# Swapping side chains on a minibinder for a bacterial mRNA interferase

The target is a bacterial mRNA interferase.

Target sequence: MFKRGSVYLAKTRPVLIIQTDLLNATQHTTVTILPLTTQLIDNSYPLRYRLKKREKLQQTSEILCDQIRTIDINRLATQAIATLTQQELYEVEEQVKILLDFS

Starting minibinder: GDDDDDDDFGFGADFSDRYYNRLARVIYRLAVNNPNLSIRTLRRLIRTVRRKLRRPEKLSPRQVRLFRRALRRLRRQLRALEAQ

Every structure and outcome here comes from a computer prediction, with nothing measured in an assay.

## Design 1: D6F and Y19F

In the starting binder, our first baseline, D6 has no steady partner, while Y19 in helix 2 rests against the target's I41, S44 and L47.

The binder with both swaps is predicted to outbind the start and becomes the baseline. F6 meets the target's A10, R13, I71 and R75, and F19 keeps the tyrosine's partners while adding R48. Both rings plausibly bury more nonpolar surface, though either could be responsible for the gain.

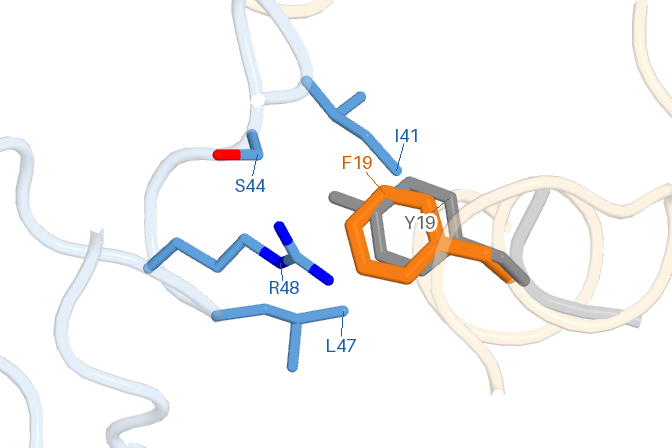
Y19F beside target I41, S44, L47 and R48, with the old side chain gray, the new one orange and the target's residues blue. Throughout, dashed lines are the polar contacts of just the one model drawn; the description keeps to bonds found in a majority of the models.

## Design 2: D5Y and L30I

The binder's D5 only grazes target R69, and its L30 leans on target I98.

The prediction shows essentially no change from the baseline, so neither swap is kept. Y5 merely brushes the target's R69 and R75, while I30 still reaches I98. The new ring seems to find little to hold.

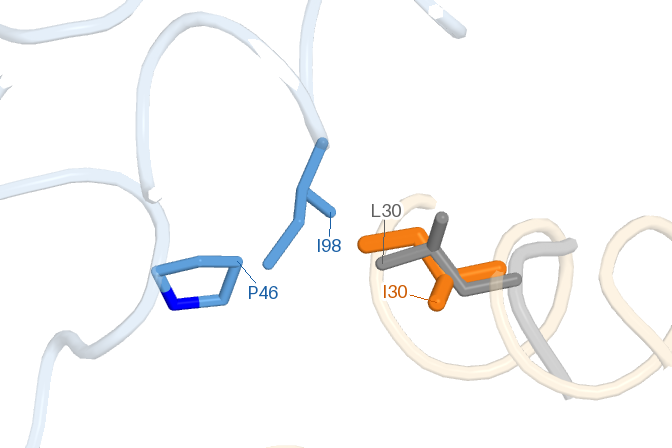
L30I near target P46 and I98.

## Design 3: F6L and L30M

The binder's F6, in helix 1, lies among target A10, R13, I71 and R75, while L30 touches target I98.

Together these swaps decrease predicted affinity, and the baseline stays. M30 holds on to I98, but L6 retains only R13. The smaller footprint at position 6 may contribute, although the methionine could also carry a cost.

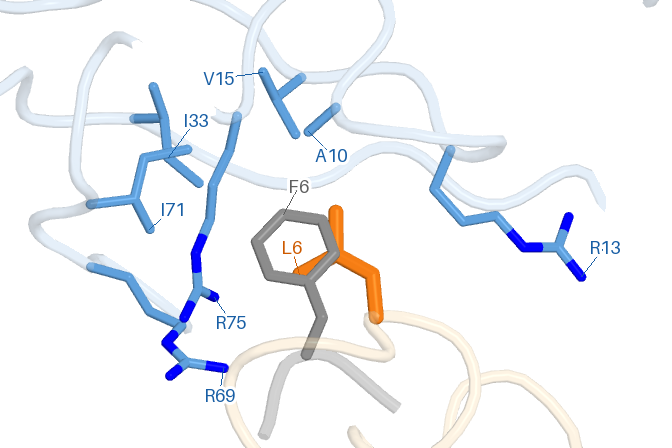
F6L among target residues including A10, R13, I71 and R75.

## Design 4: F6H and L23F

This pair replaces the binder's F6, on the target patch around R13, and L23, which sits against target S44 and L47.

The modelled effect on binding is a large reduction, and both swaps are dropped. H6 has no stable contact. F23 keeps the leucine's partners, but binder F19 loses target R48 and binder I27 loses target P46. A bulkier residue at 23 may unseat helix 2, on top of any cost from the more polar histidine.

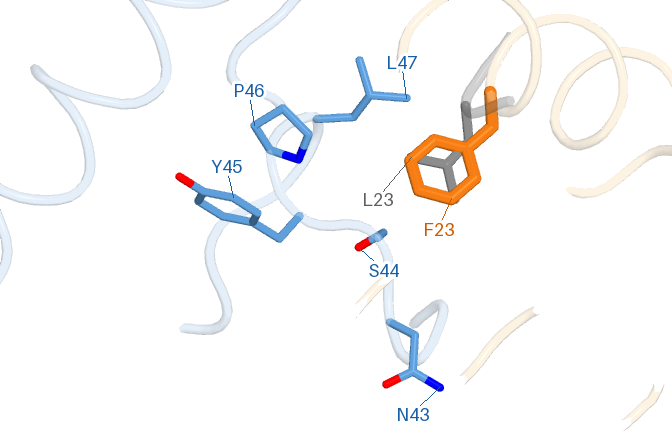
L23F against the target loop from N43 to L47.

## Design 5: R44Y and T48S

In helix 3, the binder's R44 lies against target Y45 and forms a salt bridge with E91. Its neighbor T48 skims target N43 and Y45.

This form of the binder is predicted to grip far less tightly and is set aside. Y44 still touches Y45 but cannot supply the salt bridge. Losing that charge pair may hurt, yet the contacts do not explain so large a fall: S48 gains a hydrogen bond to the target's Y45 backbone, and binder Y20 picks up target I41 and D42.

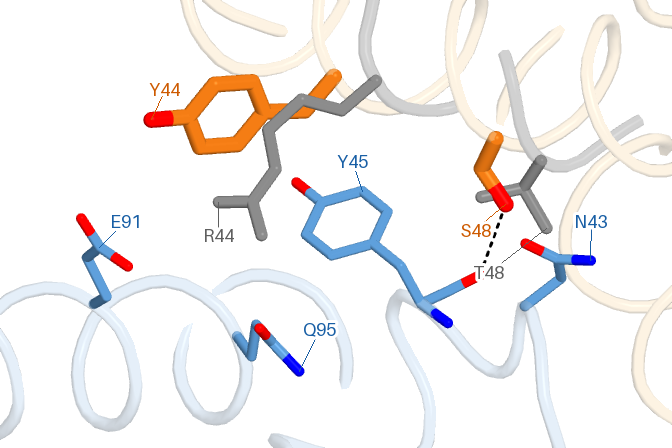
R44Y and T48S with target N43, Y45, E91 and Q95.

## Design 6: F11D and L23I

The binder's loop residue F11 covers target P35 and R69, while L23 meets target S44 and L47.

Computed binding for this variant is far weaker than that of the baseline, which stands. No reliable bound arrangement emerges, so there are no new contacts to read. A charge in place of a nonpolar ring could be costly, as could a beta-branched residue within helix 2.

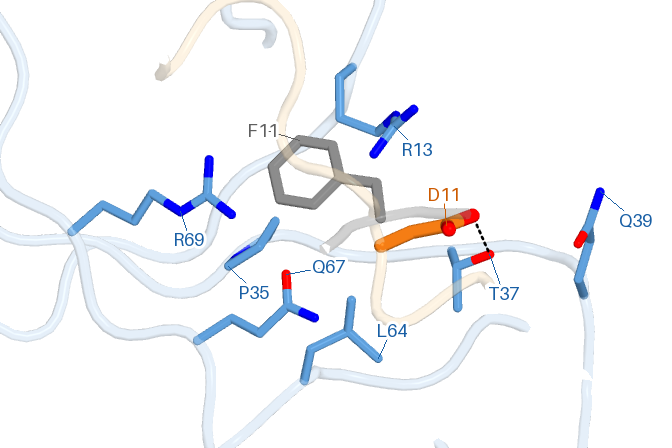
F11D with nearby target residues including P35 and R69.

## Design 7: F6W and R51S

The binder's F6 contacts target A10, R13, I71 and R75, and R51 in helix 3 rests on target N43.

The binder with these swaps is expected to roughly match the baseline, so neither carries forward. W6 trades target I71 for V15. S51 touches N43 and hydrogen bonds to it, and binder T48 gains a bond to the target's Y45 backbone. Both sites appear to accept side chains of a different size.

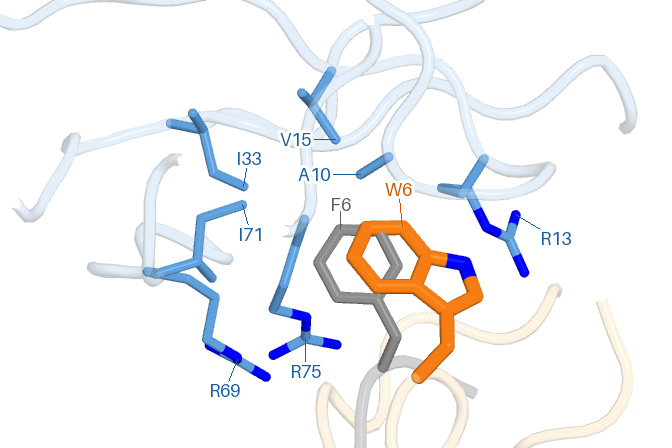
F6W among target residues including A10, R13, V15 and R75.

## Design 8: F6D and D14N

Binder position 6 returns to aspartate, giving up the ring beside target R13. The other swap neutralizes D14, which lightly touches target I41 and R48 from helix 2.

The computed result is about level with the baseline, which is retained. Neither D6 nor N14 has a steady partner, and the binder shifts on the target. Despite its contacts, F6 looks dispensable in this setting.

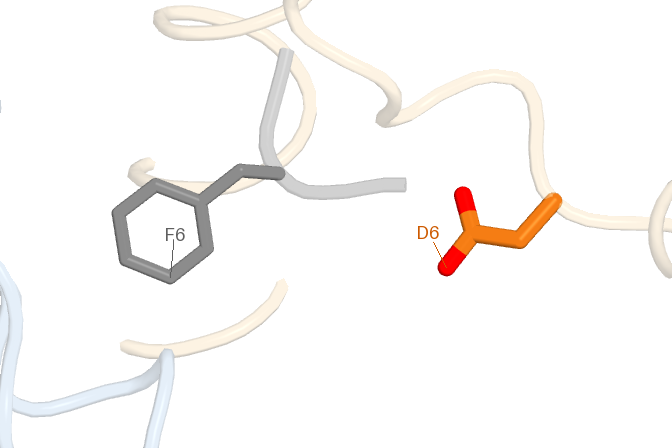
F6D with the old binder laid onto the new pose and no target residue close enough to draw.

## Design 9: D14N and F19Y

The binder's D14, at the fringe of target I41 and R48, again becomes asparagine. F19, which contacts target I41, S44, L47 and R48, returns to tyrosine.

These changes lower predicted affinity and are discarded. N14 makes no steady contact, Y19 keeps only I41 and R48, and binder I27 loses target P46. Since D14N was tolerated in design 8, suspicion falls on the tyrosine, whose hydroxyl may fit poorly against this largely nonpolar surface.

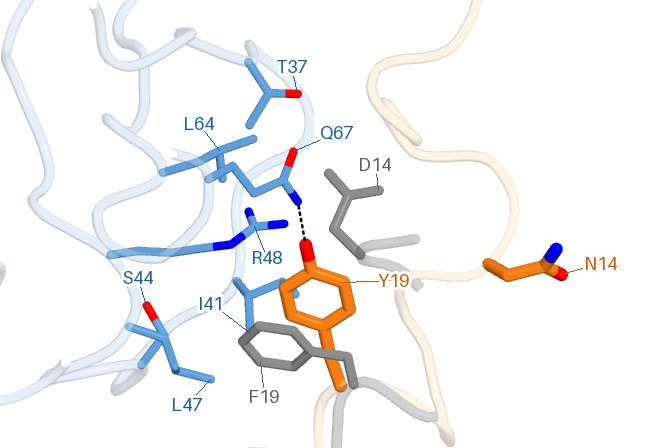
F19Y and D14N with target residues including I41, S44, L47 and R48.

## Design 10: D8A and N34R

Both swaps fall in binder loops. D8 paired with target R13 at the start but has no steady partner in the baseline, and N34 just reaches target D101.

The predicted effect is an improvement, making this the new baseline. A8 stays out of contact. R34 lies along D101, forms a salt bridge with it and hydrogen bonds to the target's I98 backbone. Binder D3 also gains a salt bridge to target R75. Arginine's reach and charge offer the likeliest explanation, though removing D8 may help too.

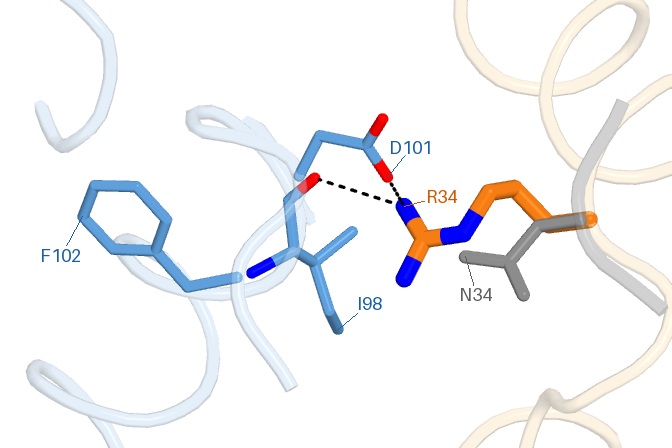
N34R beside target I98, D101 and F102.

## Design 11: F6R and F19M

The binder's F6 now touches target R13, V15, P35 and R69, with a backbone hydrogen bond to R69. F19 remains on target I41, S44, L47 and R48.

This form grips less tightly in the model and is not kept. R6 finds no stable partner, and M19 loses S44. The binder shifts, its F9 gaining target A10, R69 and I71 as its D3 loses R75. Arginine may be repelled by this arginine-rich patch, and methionine may fill the other site less well than a ring.

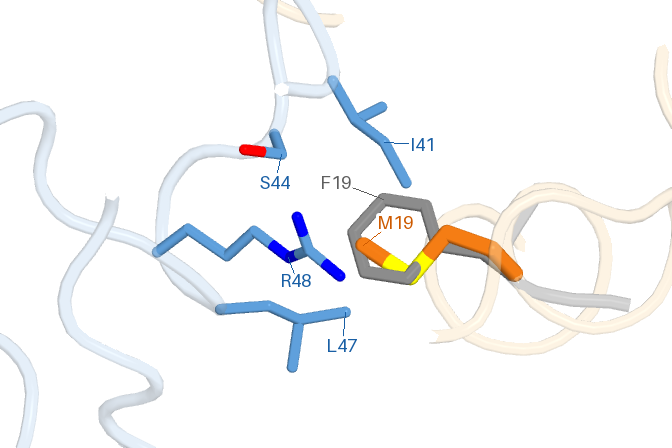
F19M beside target I41, S44, L47 and R48.

## Design 12: D2N and R51L

Near the binder's N terminus, D2 grazes target R75. In helix 3, R51 leans on target N43.

This variant's predicted binding is on par with the baseline, which stays. N2 brushes target T12, L51 maintains the N43 contact, and binder F6 loses target P35. With both serine and leucine tolerated, position 51 probably does not need a charge.

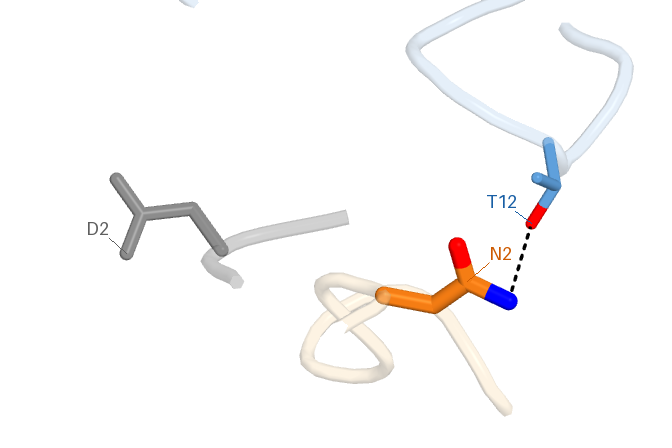
D2N near target T12, with the old binder laid onto the new pose.

## Design 13: F6L and R40N

The binder's F6 sits on target R13, V15, P35 and R69, while R40 in helix 3 pairs with target E91.

The binder with both swaps roughly matches the baseline in the prediction, and neither is adopted. L6 hardly reaches R13, N40 has no steady partner, and binder R34 loses some of its hold on target I98 and D101. Binder F9 moves onto R13 and may partly compensate, but the contacts do not fully explain why these losses cost so little.

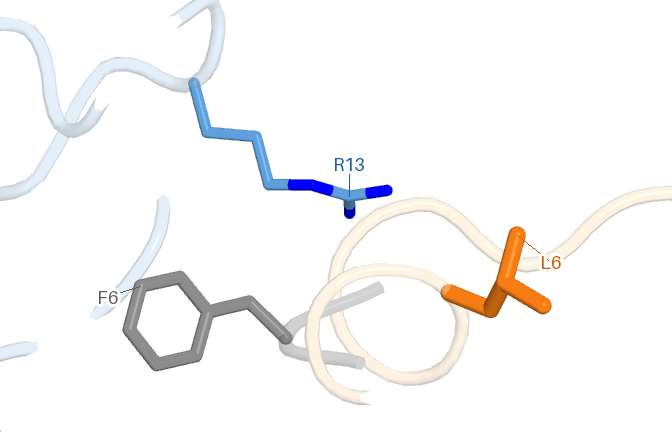
F6L near target R13, with the old binder superimposed on the new pose.

## Design 14: R44W and K52N

The binder's R44 engages target Y45 and E91. Farther along helix 3, K52 touches target N43 and hydrogen bonds to the D42 backbone.

The model returns no real change, so the baseline holds. W44 stays on Y45 without the salt bridge, and N52 bonds to the N43 backbone. Binder Y20 and T48 gain contacts while D3 and V26 lose them, perhaps an even trade. Losing the R44 salt bridge is therefore unlikely to explain design 5 by itself.

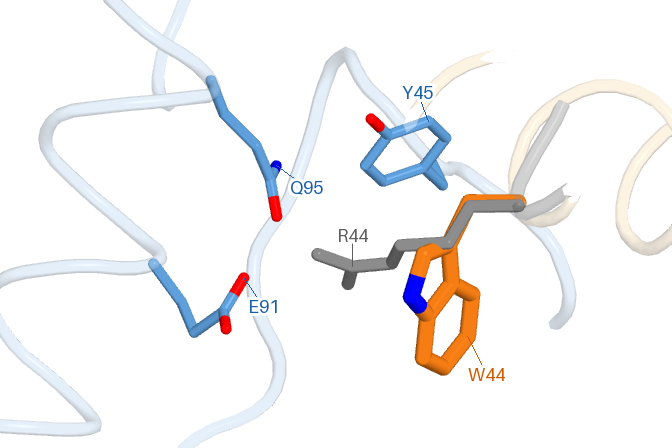
R44W with target Y45, E91 and Q95.

## Design 15: L30I and L45K

Two binder leucines change: L30, on target I98, and L45, which lies against target Y45 and P46 from helix 3.

The swaps reduce computed affinity and are dropped. The binder adopts a different pose, with I30 out of steady contact and K45 only skimming I98. Because L30I was tolerated in design 2, the likelier cause is lysine bringing a charge into a nonpolar contact.

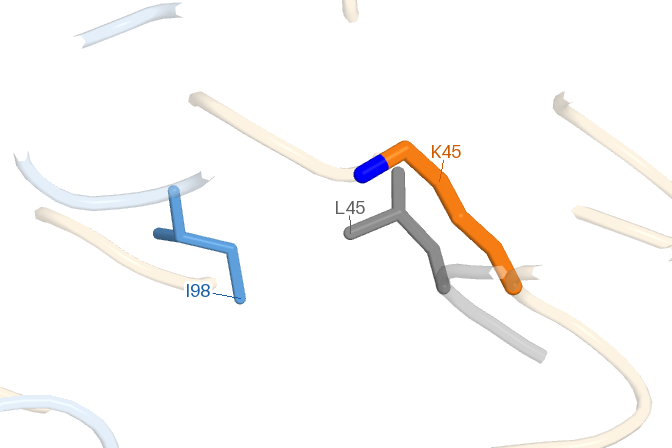
L45K near target I98, with the old binder laid onto the new pose.

## Design 16: S16R and K52Q

The binder's S16, in helix 2, has no steady partner. K52 contacts target N43 and the backbone of D42.

The effect on predicted binding is an improvement, and both swaps are kept. R16 hydrogen bonds to the target's L40 backbone, while Q52 still touches N43 and bonds to the backbones of both D42 and N43. Binder D3 loses its salt bridge to target R75. The added bonds plausibly secure the target loop, though neither swap is tested alone.

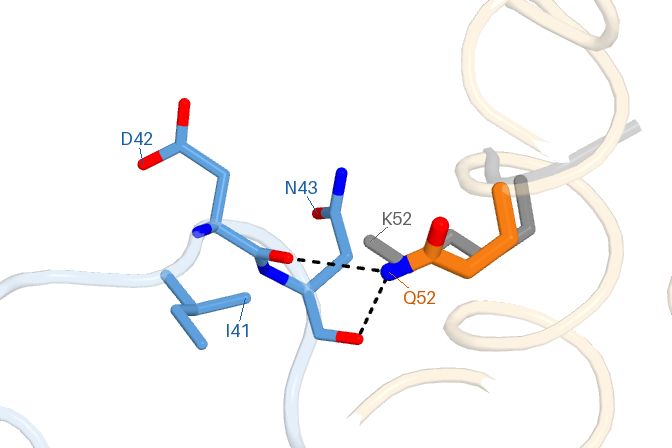
K52Q beside target I41, D42 and N43.

## The final design: D6F, D8A, S16R, Y19F, N34R and K52Q

Design 16 is the best overall, with a confidently modelled interface and far better predicted binding than the start.

Final sequence: GDDDDFDAFGFGADFRDRFYNRLARVIYRLAVNRPNLSIRTLRRLIRTVRRQLRRPEKLSPRQVRLFRRALRRLRRQLRALEAQ

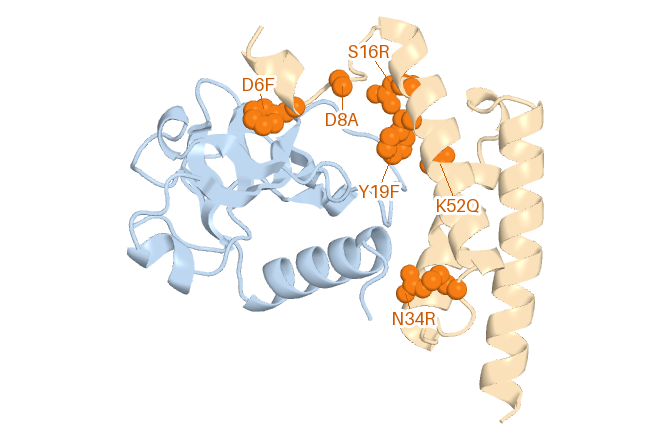
The final complex, with the target pale blue, the binder pale orange and side chains that differ from the start as orange spheres.

## What this target wants

The predictions favor a nonpolar face against the target's I41 to R48 stretch: phenylalanine at binder position 19 and leucines at 23 and 45, supported by F15, V26 and I27. Nearby, leucine or isoleucine at 30 can cover target I98.

Around that core, they favor long polar side chains: arginine at 16 and glutamine at 52 for the target's loop backbone, and arginine at 34 for target D101 and the I98 backbone. Binder R22 pairs with target D66, and R40 and R44 with E91, though either E91 bridge seems expendable. Binder position 51 is permissive, and a ring at 6 fits beside target R13 without appearing essential.

Since every swap came with a partner, the warnings are inferences. The predictions argue against a charge at binder position 11 or 45, tyrosine or methionine at 19, aromatic or beta-branched residues at 23, histidine or arginine at 6, and R44Y combined with T48S.